# Minibinder mutations against a bovine lipoyl-binding domain

A loop proline is the landmark of this site, and the starting binder gathers aromatic and aliphatic side chains around it. It belongs to the target, the lipoyl-binding domain of the dihydrolipoyllysine-residue acetyltransferase component of the pyruvate dehydrogenase complex from Bos taurus.

Target sequence: HMQVLLPALSPTMTMGTVQRWEKKVGEKLNEGDLLAEIETDKATIGFEVQEEGYLAKILIPEGTRDVPLGTPLCIIV

Starting design, a helical minibinder of 83 residues: SEAEERFRAYAEYQAEFFRKRIELAKSASAEKLDKYEKKMKARLAQFEKYAEELGMEEFLGEIEDLQEEFEKEVKKRRKELAQ

This is the structural model for those sequences.
Amino acid sequence: HMQVLLPALSPTMTMGTVQRWEKKVGEKLNEGDLLAEIETDKATIGFEVQEEGYLAKILIPEGTRDVPLGTPLCIIV
Amino acid sequence: SEAEERFRAYAEYQAEFFRKRIELAKSASAEKLDKYEKKMKARLAQFEKYAEELGMEEFLGEIEDLQEEFEKEVKKRRKELAQ
Repeated sequence: HMQVLLPALSPTMTMGTVQRWEKKVGEKLNEGDLLAEIETDKATIGFEVQEEGYLAKILIPEGTRDVPLGTPLCIIV
Repeated sequence: SEAEERFRAYAEYQAEFFRKRIELAKSASAEKLDKYEKKMKARLAQFEKYAEELGMEEFLGEIEDLQEEFEKEVKKRRKELAQ
């Protein structure tokens, strides 16, 4: 399995808020699927799935504020 | 600088997104190619805007090269689909 980390979605971002998860645990993930909406200092950005698999676990619940870059958000198997 | 380091992290993430779409275009349906082109154009425009705003135009070269490569791959794939 693989951890999905919060990447630098904006060039001035140091942290983000996980506004909403668009996938549920157990759901199949295809490349390009919307995984979560992340609020940054510039805008709310749709974070897309880059790896195919299944969403095994959400590590950062929706509504969590001030999540640093590099924080594991979820696990994909 | 710290600003350059942050922009570099953003640029690396975007470059990864672009490289993935170049690879995906090789086997994409026509509908997916249209979707990818729209996403790539929007991301390029946003990247260029941020680079200009923050004085980071030195990072534009790689992203613009990847966009050009993507456009070439889309053209090739569309020709394959038309046959």

All structures and binding changes here are computed, not measured in the lab. Each variant is built on the current lead, the best design up to that point, beginning with the starting design. Mutations are always in the binder.

1. K20→S shortens a helix 1 lysine that only grazes target Q50. The variant is predicted to bind worse and is dropped. The serine just reaches target E31, while binder R21 loses its salt bridge to that glutamate and binder Y10 loses target A8. These losses may outweigh new packing by binder E16 and F17.

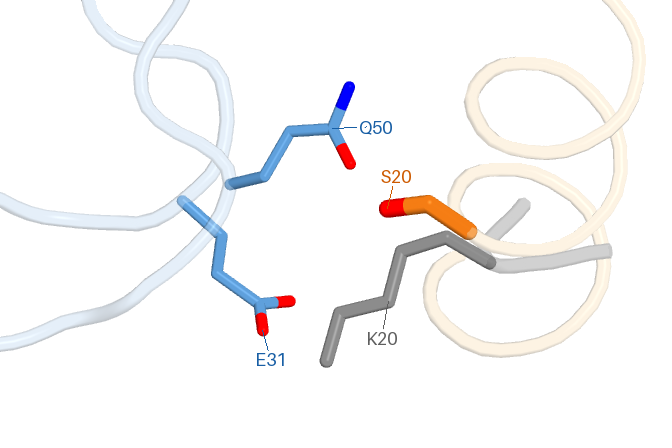
K20→S near target E31 and Q50, with the old side chain in gray, the new one in orange and target residues in blue. Each close-up shows one of several predicted models, with close polar atoms joined by dashes; the discussion ignores those that don't recur across predictions.

2. Y50→D and L54→H change two helix 2 residues that rest on target P11, with L54 also covering target T12. The pair likely makes the binder neither tighter nor looser, so the current lead stays. Both new side chains still meet P11, though the T12 contact goes. This edge of the interface seems to tolerate polar residues.

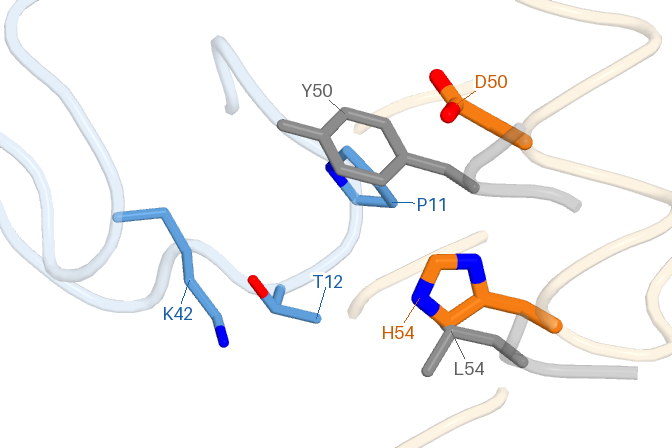
Y50→D and L54→H with target P11, T12 and K42.

3. Y13→Q replaces a helix 1 ring lying against target P7 and L9, and K39→H replaces a helix 2 lysine salt-bridged to target E48. Built from the current lead, this variant is modelled as by far the weaker binder and is discarded. It has no reliable placement on the target, so new contacts cannot be read. Losing the ring's packing, the charge pair or both could be responsible.

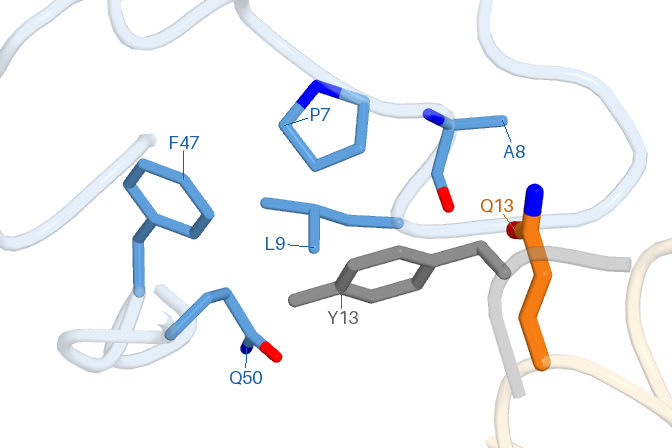
Y13→Q with target P7, A8, L9, F47 and Q50.

4. R21→Y swaps a helix 1 arginine that forms a salt bridge with target E31 and a hydrogen bond with target Q50. Think of it as a predicted downgrade to binding, which is not kept. The tyrosine only brushes target G32, E48 and Q50. Added contacts from binder R6 and K20 apparently do not repay the lost polar bonds.

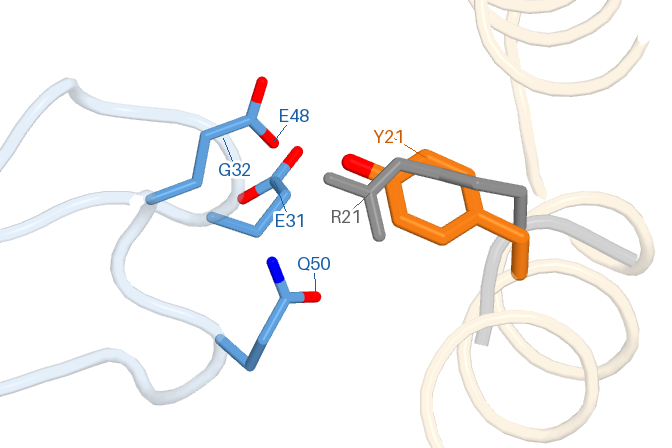
R21→Y with target E31, G32, E48 and Q50.

5. F7→V trims a helix 1 ring that sits on target P11, and Y36→N changes a helix 2 tyrosine in faint contact with target E31. Against the current lead, computed binding is about equivalent, and neither mutation is adopted. V7 makes a backbone-to-backbone hydrogen bond with target P11, and binder K32 gains a salt bridge and a hydrogen bond to target E31. Either the rings contribute little or these bonds make up for them.

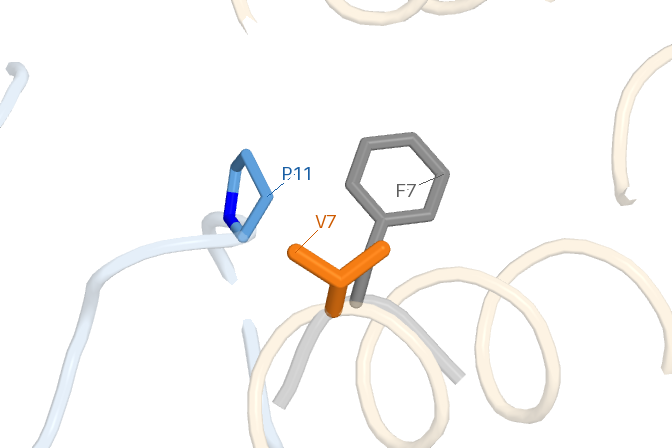
F7→V with target P11.

6. K20→M and R21→Y together replace the lysine that skims target Q50 and the arginine bonded to target E31 and Q50. The prediction flags a possible affinity gain, and the variant becomes the current lead. M20 lies against target E31 and Q50, Y21 hydrogen-bonds to target E48, and binder F17 also settles on E48. Since R21→Y alone fares worse, the methionine makes the difference in this pairing, probably by covering the nonpolar stems of the residues the arginine leaves behind. Whether it would help without Y21 is untested.

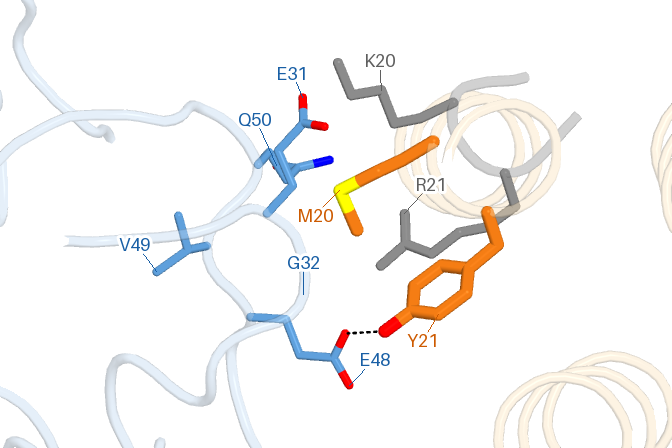
K20→M and R21→Y with target E31, G32, E48, V49 and Q50.

7. Y13→W enlarges the ring that now touches target P7, L9 and F47, and L24→Y replaces a helix 1 leucine resting on target E31. The variant is expected to bind worse and is set aside. Both new rings keep their predecessors' partners, and W13 adds target Q50, but binder M20 comes off target E31. The extra bulk may disturb the fit despite new helix 2 contacts, though neither mutation can be singled out.

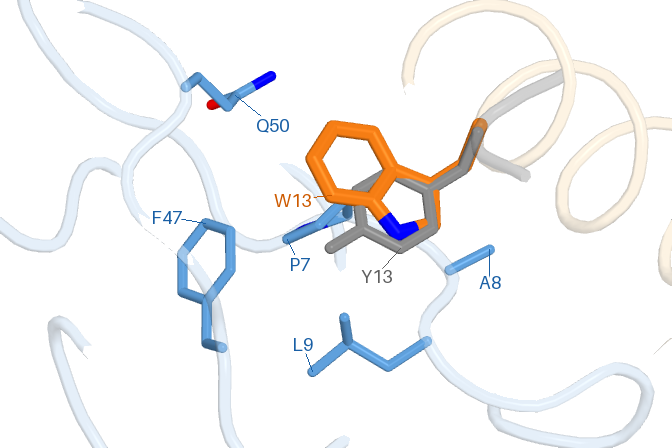
Y13→W with target P7, A8, L9, F47 and Q50.

8. R6→K changes a helix 1 arginine at the fringe of target P11, T12 and T14, and L24→I reshapes the leucine on target E31. Together they likely make a looser binder, and the current lead stands. K6 is as peripheral as the arginine, while I24 hardly reaches E31. A β-branched side chain may suit this helical position poorly, but with contacts also gained elsewhere, the cause is uncertain.

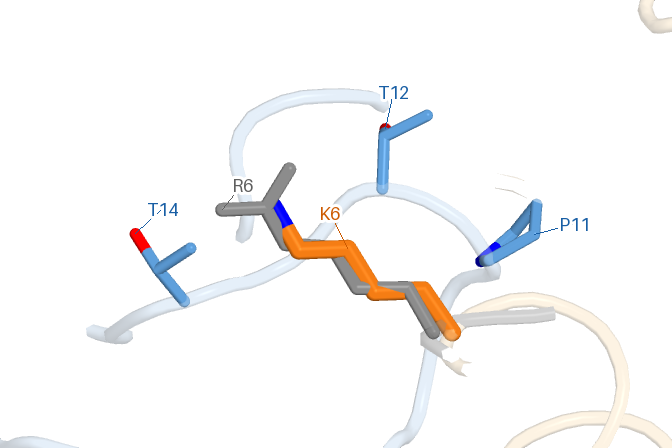
R6→K with target P11, T12 and T14.

9. Y13→E puts an acid in place of the ring on target P7, L9 and F47, and M20→R puts a base in place of the methionine on target E31 and Q50. Made from the current lead, the variant is predicted to be much the weaker binder and is not kept. R20 forms salt bridges with target E31 and E51, but E13 holds only target P7 and A8, and binder F17 and Y21 lose their grip on target E48. A charge against a hydrophobic patch is a plausible cost, although the arginine may share the blame.

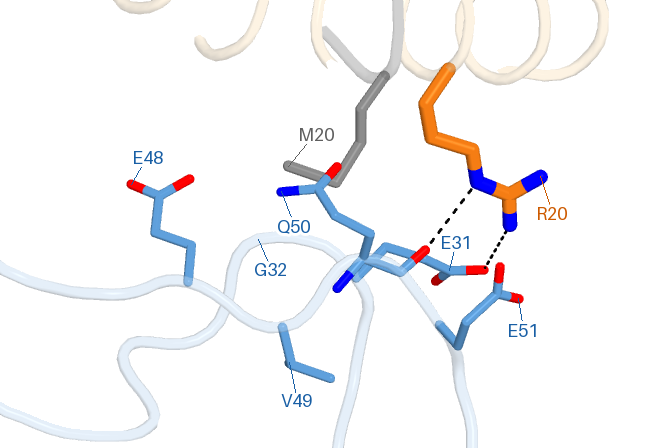
M20→R with target E31, G32, E48, V49, Q50 and E51.

10. Y13→M and F17→H alter helix 1, where the tyrosine meets target P7, L9 and F47 and the phenylalanine meets target E48. This amounts to a modelled downgrade to binding, so the lead is unchanged. M13 reaches target P7, A8, F47 and Q50 but misses L9, and H17 adds a hydrogen bond to target E48. The original rings may give firmer packing than a flexible chain and a smaller, polar ring.

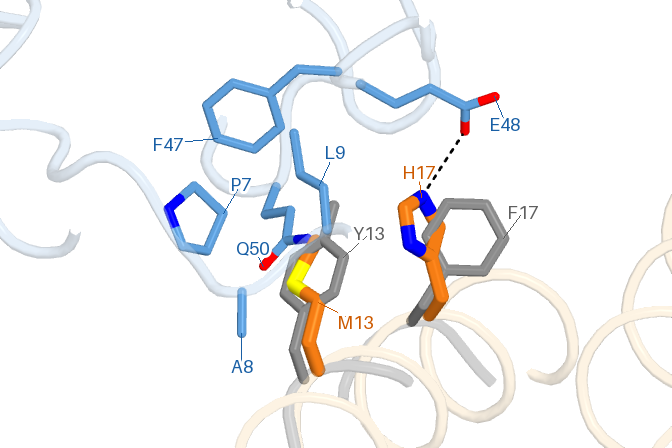
Y13→M and F17→H with target P7, A8, L9, F47, E48 and Q50.

11. A30→L enlarges a helix 2 residue with no lasting target contact. Compared with the current lead, predicted binding is slightly stronger, and the mutation is carried forward. The leucine also stays off the target, while binder Y21 gains packing on target E48 and binder Y50 on target K42. The effect is presumably indirect, perhaps a small shift in how the helices sit.

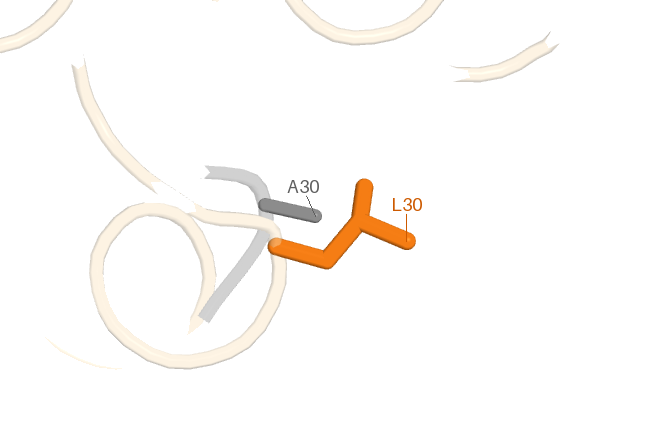
A30→L, with no target residue near enough to draw.

12. A28→G removes a methyl group from a binder loop residue that has no regular partner on the target. The computation flags a possible affinity loss, and the alanine stays. The glycine has no partner either, and binder Y21 gives up its packing on target E48 as other contacts form. The contacts do not clearly explain the result, though a floppier loop might.

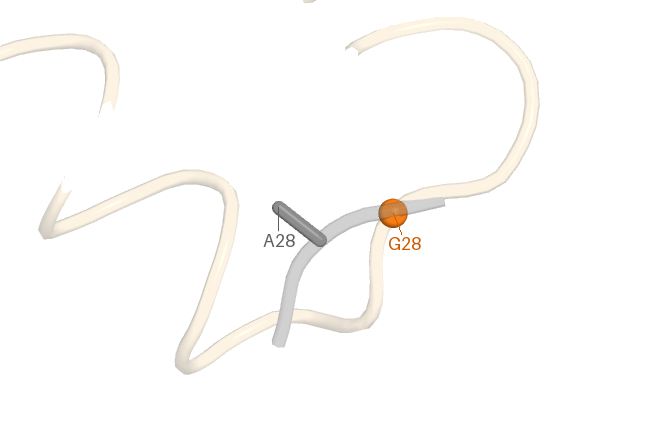
A28→G, with no target residue within drawing range.

13. A9→I and Y10→M change helix 1 neighbours: the alanine grazes target A8, and the tyrosine spans target A8, L9, S10 and P11. The variant is predicted to bind far worse and is dropped. No dependable bound arrangement emerges. Losing a broad ring against the target loop is a likely cause, but crowding by the isoleucine cannot be excluded.

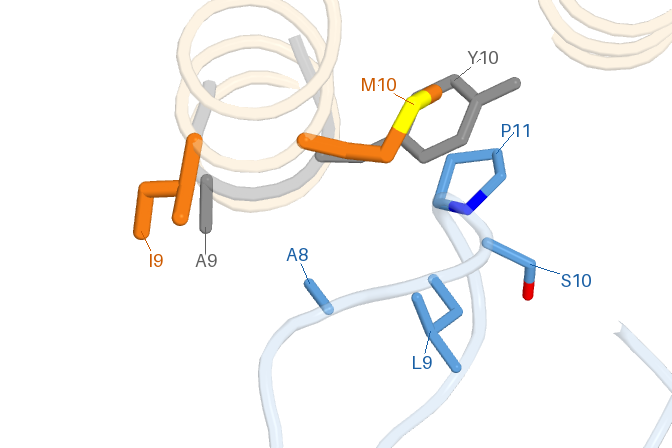
A9→I and Y10→M with target A8, L9, S10 and P11.

14. Y50→D replaces the ring on target P11 and K42, and K75→A shortens a helix 3 lysine outside the interface. The binder is likely neither tighter nor looser, and the current lead is retained. D50 keeps target P11 but not K42. As in variant 2, the ring at this position appears dispensable.

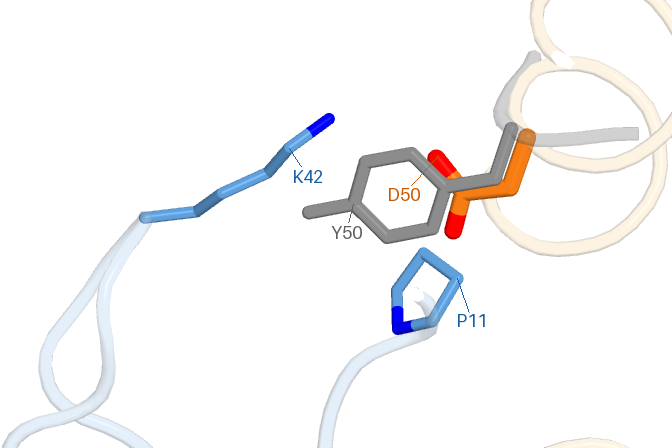
Y50→D with target P11 and K42.

15. E23→K reverses a charge on helix 1 and Y36→R adds one on helix 2, both at positions without a steady target partner. Built from the current lead, the variant is modelled as the stronger binder, and both mutations are kept. K23 forms a salt bridge with target E31, binder M20 extends to target G32, and R36 makes no persistent contact. The new bridge and a more positive surface near an acidic target may both help, and the two mutations are not tested apart.

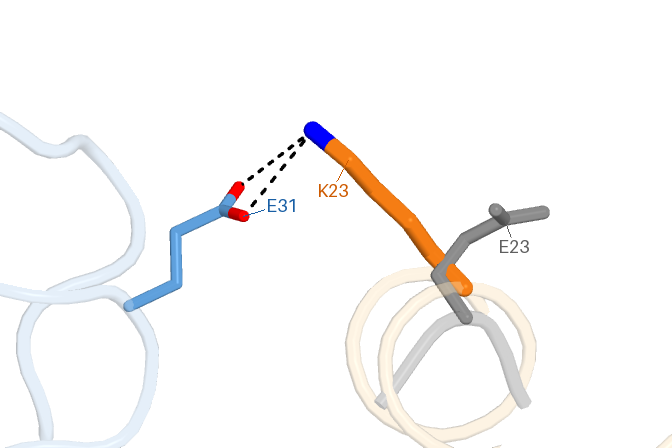
E23→K with target E31.

The best design overall is variant 15, which carries K20→M, R21→Y, E23→K, A30→L and Y36→R. It is predicted to bind far better than the starting design, and its interface is modelled with confidence.

Final sequence: SEAEERFRAYAEYQAEFFRMYIKLAKSASLEKLDKREKKMKARLAQFEKYAEELGMEEFLGEIEDLQEEFEKEVKKRRKELAQ

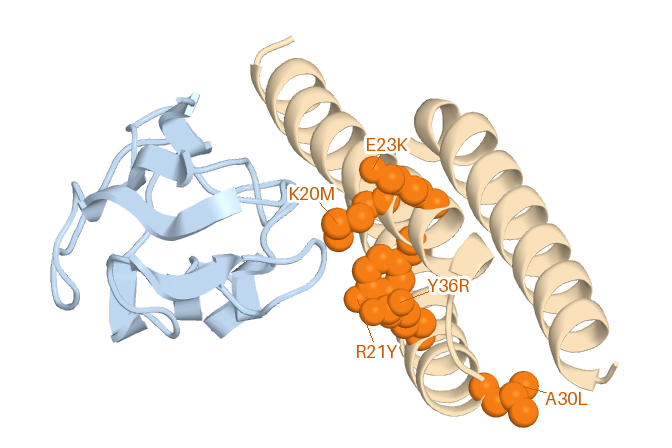
The whole final complex, with the target in pale blue, the binder in pale orange and side chains that differ from the start as orange spheres.

For this target, the predictions favor tyrosines at binder positions 10 and 13, covering the target loop from P7 to P11 and nearby F47. Every variant that replaces either fares worse, although each also carries another mutation. Binder F7, Y50 and L54 surround target P11 but appear more forgiving.

On the target's acidic side, the predictions favor nonpolar packing flanked by polar bonds. Binder M20 and L24 lie on target E31 with K23 supplying the opposite charge, while binder F17, Y21 and K39 give target E48 packing, a hydrogen bond and a salt bridge, respectively. Leucine at binder position 30 adds a slight predicted benefit. The predictions argue against serine at 20, tyrosine at 21 with lysine still at 20, and glycine at 28, and most strongly against the variants that put glutamine or glutamate at 13 or remove the ring at 10.